Scientist: The target is CheW from Leptonema: MNREFLTWYVGEQIYGLELHRCKEVEKNLRLTPVPNAKTYIAGIVNLRGDVVTVIDLRQLLRKQTIERPERLQIIRLKSTGTQVAVIAEKIDDILSIADESLEPAGAHMEEQEGYYIQYVAITKKGPILILNSERLLAGRN

The starting minibinder is: MKKFKKKYGDKIEDFKDFEEFVKEQKKGQMTEEQLKQLIRNFFKLQLGEPITEEEAEEFLELVKSN

Folding the sequences together gives this model.
């Protein structure tokens, strides 16, 4: 059985998210920083009346601090509650990936990555890290 | 305000800058519903658990009273 994923780059790493979990992609956005927020919160943006919190995967997953451009691209998650998006430096593709090519993330990943990554997809482009959207939306103490 | 302070009273100082940020957004372009959305999103992601609509309203009332 195949599932469809939106893929994008953050640095040289390719990330993915099941297409049915994606609400929209928005480009050319300026974020408003939020004081006291966790370091991986890049800021907020107003999208058609919704206040959307934007997460920086470099900081969340690898604690890397990289200077961000003034204008950003994001992938917004589908949600009935908390409105969350992730920064996408470069949209890649929509890929159909067979279930057999999805390996559960886990013991071979650092704890923080293992928490937020659901699968590693093995593709001809190399490994793609599939986000756990539910954990991104839930937050972590 | 009772529930929010009782539950998070010791941590209120940790969020003073966020409180001021909400106040500035209120002066700007955000509606009260957007402000409550901002507050709920912030605390859910900070604490790893949702705050209630009543708690968000209590925080917003704190912002209005200051």
């Amino acid at each position: 059985m195949n599932r469809e994923f939106l893929t994008w780059y953050v640095g040289e790493q390719i990330y993915g998210l099941e297409l049915h979990r994606c609400k929209e992609v928005e480009k050319n956005l300026r974020l408003t920083p939020v004081p006291n927020a966790k370091t991986y919160i890049a800021g907020i943006v107003n999208l058609r009346g919704d206040v959307v919190t934007v997460i920086d995967l470099r900081q969340l997953l690898r604690k890397q601090t990289i200077e961000r451009p003034e204008r950003l691209q994001i992938i917004r998650l589908k949600s009935t509650g908390t409105q969350v998006a992730v920064i996408a430096e470069k949209i890649d593709d929509i890929l159909s990936i067979a279930d057999e090519s999805l390996e559960p993330a886990g013991a071979h990943m650092e704890e923080q990555e293992g928490y937020y990554i659901q699968y590693v997809a093995i593709t001809k482009k190399g490994p793609i890290l599939i986000l756990n959207s539910e954990r991104l939306l839930a937050g972590r103490n | 305000m009772k529930k929010f302070k009782k539950k998070y009273g010791d941590k209120i100082e940790d969020f003073k800058d966020f409180e001021e940020f909400v106040k500035e957004q209120k002066k700007g372009q955000m509606t009260e519903e957007q402000l409550k959305q901002l507050i709920r999103n912030f605390f859910k992601l900070q604490l790893g658990e949702p705050i209630t609509e009543e708690e968000a309203e209590e925080f917003l009332e704190l912002v209005k009273s200051n």

Colleague: The structures and binding outcomes here all come from computation, and nothing has been measured.

Scientist: What happens with D17E, N41Q and Q46S? The binder's Asp17 touches target Pro35 and Asn36, Asn41 meets target Val51 and Thr82, and Gln46 contacts target Asn36, Ala37 and Lys38.

Colleague: Predicted binding is about unchanged, so the starting design remains the template. In a different pose, Glu17 rests on target Pro33, Gln41 only grazes target Val51 and Thr53, and Ser46 hydrogen-bonds to the backbone of target Pro35.

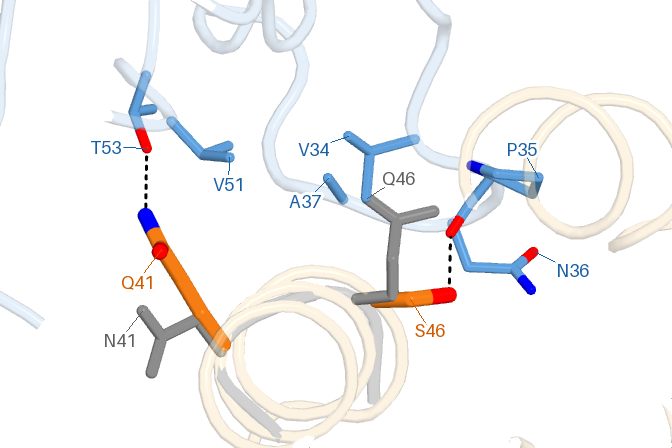
Q46S and N41Q near target Pro35, Val51 and Thr53, with the old binder overlaid on the new pose, old side chains gray, new ones orange and target residues blue. In every panel, a dashed line is a polar contact in that particular model; the text follows the consensus of the predictions, so the two can differ.

Scientist: And N41Q alone? Asn41, in the binder's third helix, hydrogen-bonds to the backbone of target Val51 and lies against target Thr82.

Colleague: This is predicted to improve binding, and it becomes the template. Gln41 keeps both contacts and adds hydrogen bonds to target Thr53 and the Gln83 backbone. Its extra methylene probably brings the amide within reach of both target strands.

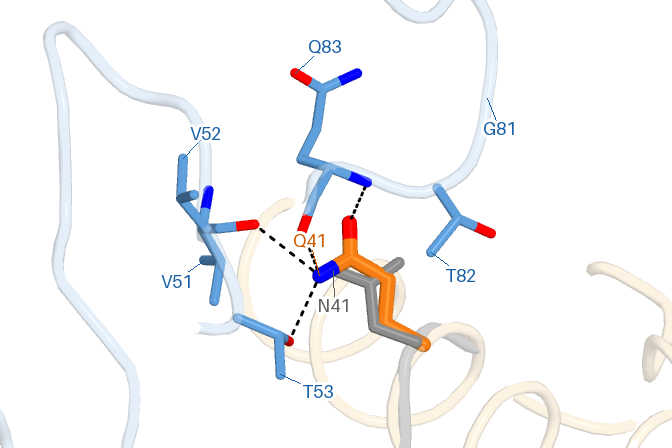
N41Q with target Val51, Thr53, Thr82 and Gln83.

Scientist: What about F21Y, Q41N, F42W and L47D? The binder's Phe21 covers target Thr32, Val34, Pro35 and Ile44, and Gln41 makes those hydrogen bonds. Phe42 sits on target Val34, Asn36 and Ala37, while Leu47 brushes target Arg140 and Asn141.

Colleague: They are predicted to impair binding severely, and no reliable pose emerges. Shortening Gln41 undoes the earlier gain, and the enlarged rings may crowd the interface, but the effects can't be separated.

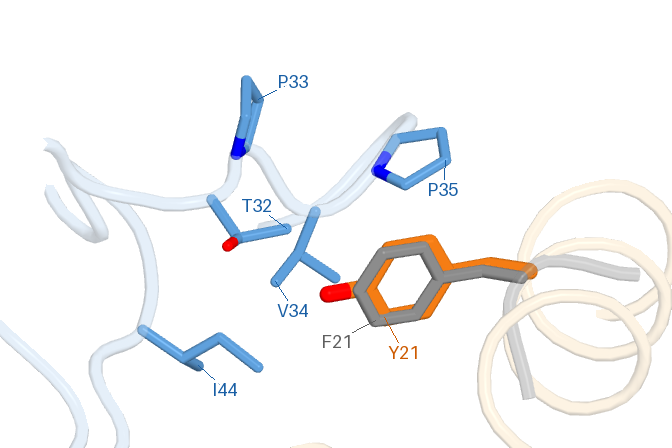
F21Y with target Thr32, Val34, Pro35 and Ile44.

Scientist: How do F18Y, F21I and L45F fare? In the binder's second helix, Phe18 lies on target Val34 and Asn36, beside Phe21 on its patch. Leu45, in the third, contacts target Thr53, Thr82 and Val84.

Colleague: The prediction is sharply impaired binding, with no dependable placement. Three hydrophobic contacts change shape together, and any could be responsible.

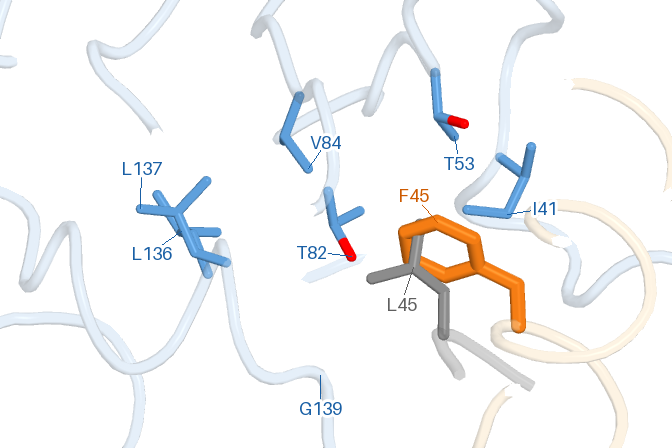
L45F with target Thr53, Thr82 and Val84.

Scientist: Take D17E, M30D and K44F. The binder's Asp17 touches target Pro35 and Asn36, and Met30, in a loop, leans on target Val51. Lys44 hydrogen-bonds to target Thr82 and lies against Ala138.

Colleague: Binding is predicted to be greatly impaired, and the pose is uncertain. Plausibly, aspartate is a poor partner for valine, or phenylalanine's inability to replace lysine's hydrogen bond matters.

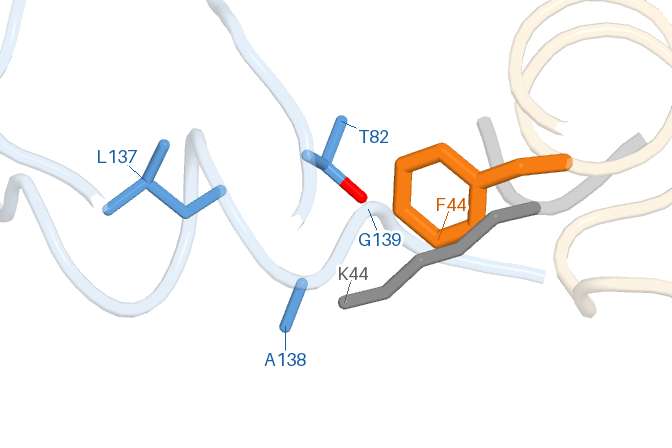
K44F with target Thr82, Leu137 and Ala138.

Scientist: What does Q46Y do? The binder's Gln46 rests on target Ala37 and hydrogen-bonds to the backbone of target Asn36 and Lys38.

Colleague: That one mutation is predicted to impair binding drastically, leaving no convincing pose. A rigid ring may be too bulky so close to the target loop's backbone.

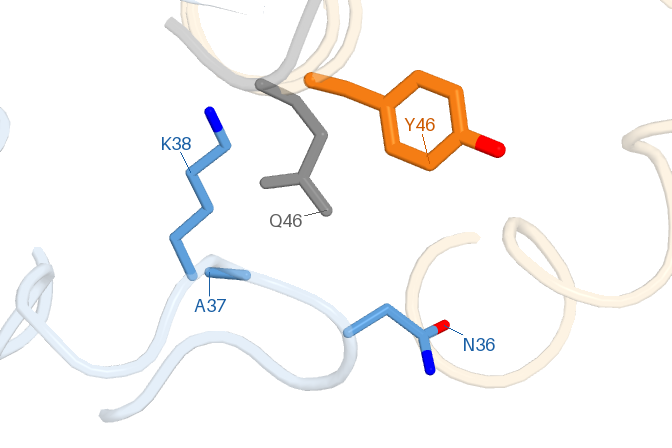
Q46Y near target Asn36, Ala37 and Lys38, with the variant overlaid on the earlier design's pose.

Scientist: And F18V, Q41H and K44F? The binder's Phe18 touches target Val34 and Asn36, Gln41 bonds to target Val51, Thr53 and Gln83, and Lys44 to target Thr82.

Colleague: This variant is predicted to impair binding heavily, and it finds no trustworthy position. Less hydrophobic coverage and disrupted hydrogen bonding could both contribute.

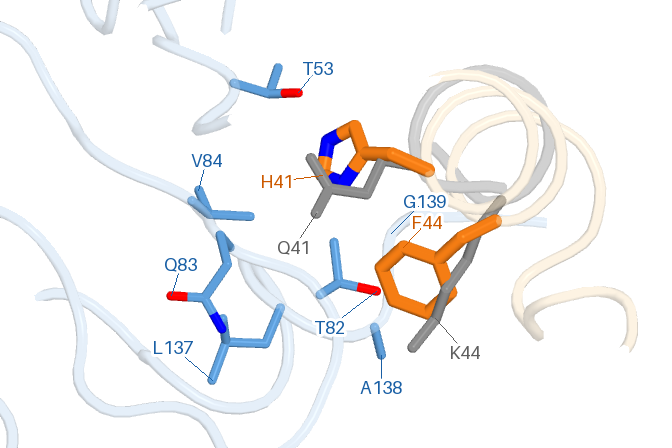
Q41H and K44F with target Thr53, Thr82, Gln83 and Ala138.

Scientist: What of F18S with F42Y? Both binder phenylalanines lie against target Val34 and Asn36, and Phe42 also reaches target Ala37.

Colleague: Together they are predicted to impair binding greatly, with no credible pose. I suspect small, polar serine, which cannot cover what the ring did, though the pair doesn't isolate it.

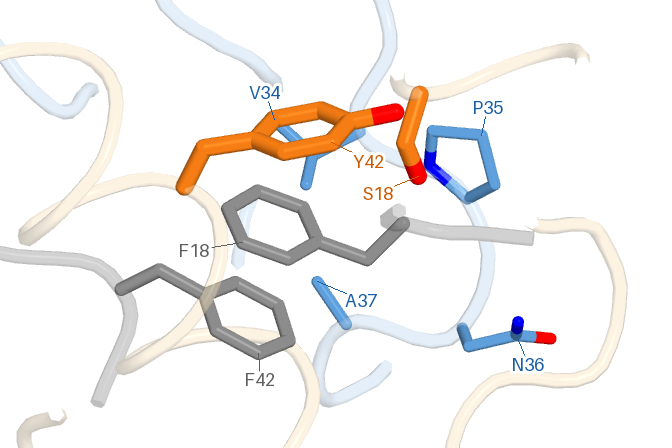
F42Y and F18S with target Val34, Asn36 and Ala37.

Scientist: Consider F15L and F42I. The binder's Phe15 just skims target Asn36, and Phe42 spans target Val34, Asn36 and Ala37.

Colleague: Strongly impaired binding is predicted. Leu15 makes no consistent contact, and Ile42 keeps only target Val34. The binder's Leu45 and Gln46 gain contacts, but Asp17 and Phe18 lose their backbone hydrogen bonds to target Asn36. The smaller side chains may support the binder less well against this loop.

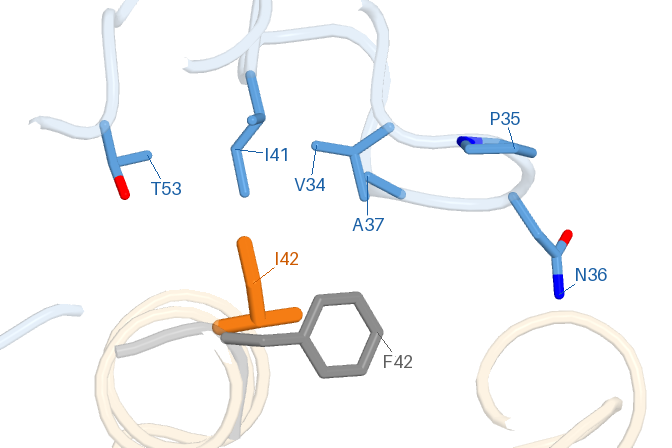
F42I with target Val34, Asn36 and Ala37.

Scientist: What if the only mutation is F18L, replacing the binder's ring on target Val34 and Asn36?

Colleague: It is predicted to impair binding severely, and the binder has no well-defined placement. Hydrophobicity alone seems insufficient, so phenylalanine's size and flat shape probably matter.

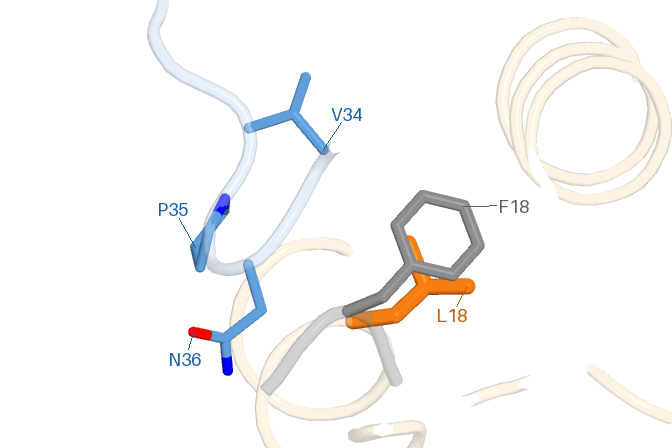
F18L with target Val34, Pro35 and Asn36.

Scientist: How about F15V, F21L, K44L and L45S? The binder's Phe15 skims target Asn36, and Phe21 covers the patch around target Val34. Lys44 bonds to target Thr82, and Leu45 meets target Thr53, Thr82 and Val84.

Colleague: The set is predicted to impair binding badly, and no firm pose results. Shrinking three hydrophobic side chains while removing a hydrogen-bond donor offers several possible causes.

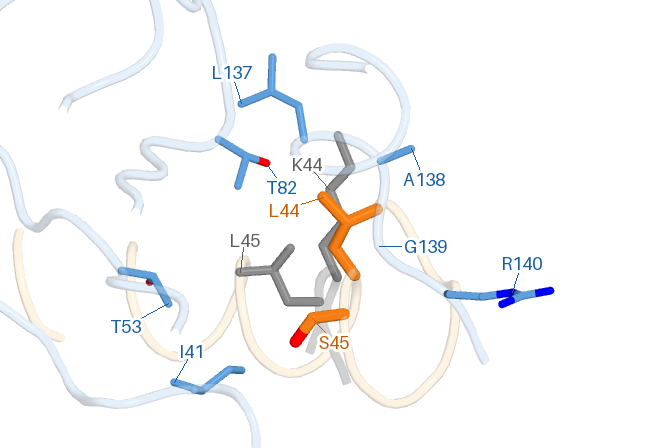
L45S and K44L near target Thr53, Thr82 and Ala138, with the variant overlaid on the earlier design's pose.

Scientist: And L45K, where the binder's leucine sits against target Thr53, Thr82 and Val84?

Colleague: Expect greatly impaired binding. Lys45 trades that packing for hydrogen bonds to the backbone of target Leu136 and Ala138, and the binder's Asp17 leaves target Pro35. The new bonds apparently can't repay the lost nonpolar contact.

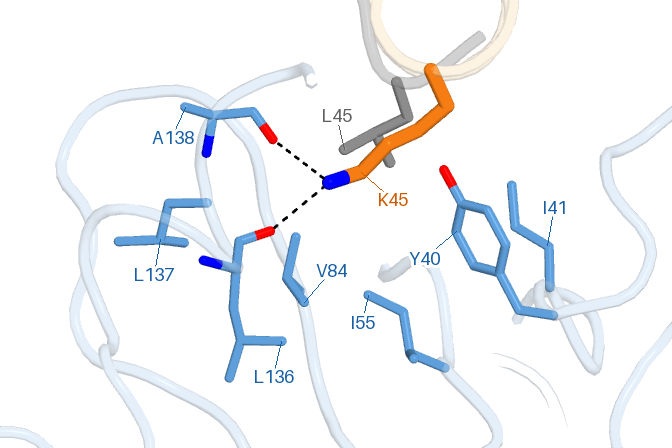
L45K with target Val84, Leu136 and Ala138.

Scientist: What does D17Q bring? The binder's Asp17 rests on target Pro35 and has a backbone hydrogen bond with target Asn36.

Colleague: It is predicted to impair binding by a wide margin. Yet Gln17 touches both residues and hydrogen-bonds to target Asn36, so the contacts don't explain the drop. Losing the negative charge might matter.

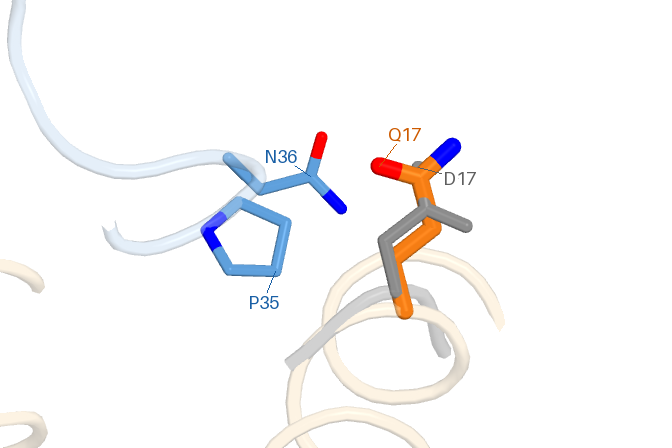
D17Q with target Pro35 and Asn36.

Scientist: What about E19I and K44Q? The binder's Glu19 has no lasting target contact, while Lys44 bonds to target Thr82 and touches Ala138.

Colleague: The pair is predicted to improve binding and becomes the template. Ile19 stays off the target. Gln44 keeps lysine's contacts and adds hydrogen bonds to the backbone of target Leu137 and Ala138, plausibly because an amide can both donate and accept. Elsewhere, the binder's Gln37 gains a bond to target Asp50, and contacts around target Pro35 and Asn36 rearrange. Neither mutation can be credited alone.

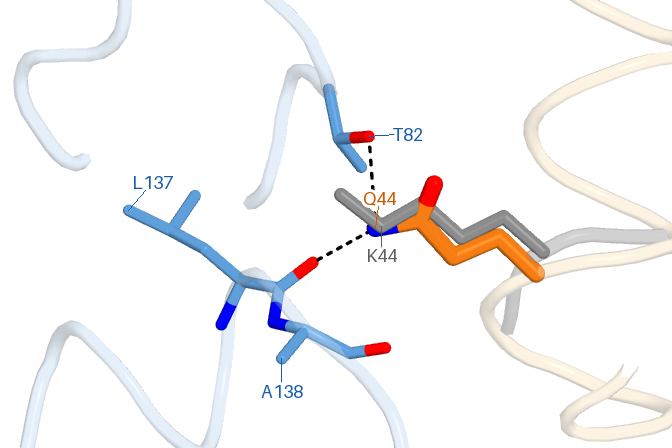
K44Q with target Thr82, Leu137 and Ala138.

Scientist: Take L45W, Q46T and G48Y. The binder's Leu45 contacts target Thr53, Thr82 and Val84, with a backbone bond to Tyr40. Gln46 touches target Ala37, and Gly48 grazes target Arg140 and Asn141.

Colleague: These are predicted to impair binding greatly. Trp45 spreads across target residues including Tyr40, Ile55, Val84 and Leu136, Thr46 keeps target Ala37, and Tyr48 engages target Lys38, Tyr40, Arg140 and Asn141. However, Trp45 leaves both target threonines, and the binder's Asp17 and Gln37 lose bonds to target Asn36 and Asp50. The added bulk may disturb the fit.

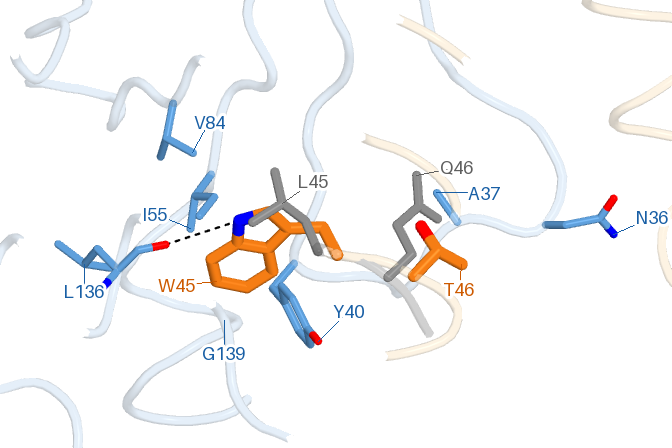
L45W and Q46T with target Ala37, Tyr40, Val84 and Leu136.

Scientist: How do K7R, E33K and F42Y fare? In this template, none of those binder residues touches the target consistently.

Colleague: Improved binding is predicted, and this variant becomes the template. Lys33 forms a salt bridge with target Asp50, Tyr42 lies on target Val34, and Arg7 stays clear. The binder's Gln34 also bonds to target Asn46. Charge pairing is a likely contributor, though it isn't isolated. Tyr42 appears tolerable here, which adds to the suspicion of F18S earlier.

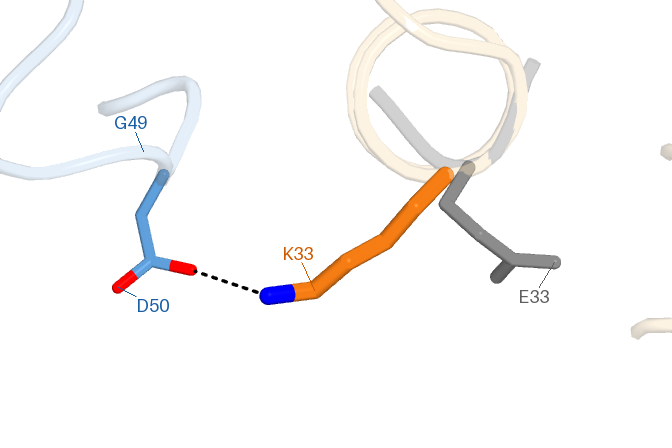
E33K with target Gly49 and Asp50.

Scientist: And Q37E? The binder's Gln37 hydrogen-bonds to target Asp50 and the Val51 backbone.

Colleague: It is predicted to impair binding. Glu37 puts a negative charge beside target Asp50, and the binder loses the Lys33 salt bridge, the Gln34 bond to target Asn46 and the Gln41 packing on target Gln83. Repulsion probably unsettles the neighborhood.

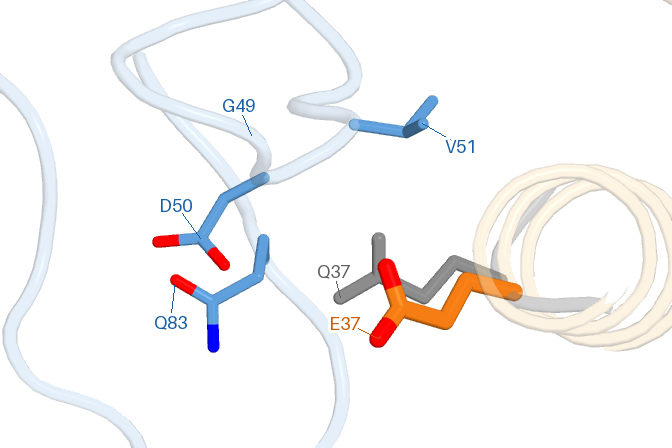
Q37E with target Asp50 and Val51.

Scientist: What happens with K5L, Q46S, L47V and S65A? Of those binder residues, only Gln46 has steady contacts, with target Ala37 and Ile41.

Colleague: This combination is predicted to improve binding and is carried forward. Ser46 keeps target Ala37 and hydrogen-bonds to the backbone of target Lys38, while the other three stay off the target. The binder's Tyr42 gains target Ala37, although Gln34 loses its bond to target Asn46. Serine may fit the loop neatly, but its share is uncertain, and Q46S also appeared in the first variant, which made no net gain.

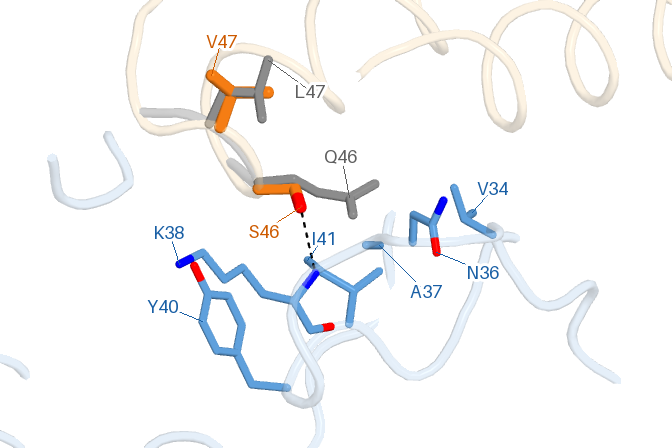
Q46S and L47V with target Ala37, Lys38 and Ile41.

Scientist: Which design is best overall?

Colleague: That last variant, predicted to bind far better than the start, with a confidently modelled interface: MKKFLKRYGDKIEDFKDFIEFVKEQKKGQMTEKQLKQLIRQYFQLSVGEPITEEEAEEFLELVKAN

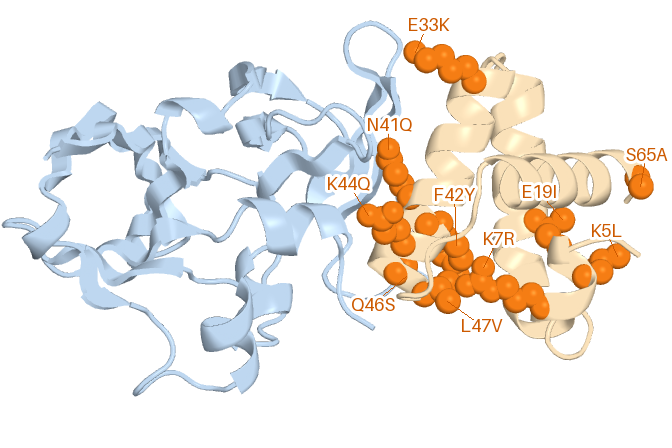
The final complex, with the target pale blue, the binder pale orange and side chains that differ from the start as orange spheres.

Scientist: So what does this target want from a binder?

Colleague: The predictions favor well-fitted hydrophobic side chains alongside polar groups that reach the target's backbone. Around target Val34, they favor phenylalanine at binder positions 18 and 21 and phenylalanine or tyrosine at 42, with only position 18 tested alone. Binder Leu45 suits target Thr53, Thr82 and Val84, while Met30 and Leu38 cover target Val51 and Ile44.

Glutamine is favored at binder position 41, bridging the target strands, and features at 44, bonding to target Thr82 and the Leu137 and Ala138 backbone. Target Asp50 pairs well with binder Lys33 and neutral Gln37. Along the loop from target Asn36 to Lys38, the predictions favor binder Asp17 and serine or glutamine at 46.

They argue against shrinking binder Phe18 or placing glutamine at 17, an acid at 37, lysine at 45 or a bulky ring at 46. Extra contacts alone don't ensure better predicted binding, especially when they displace existing ones.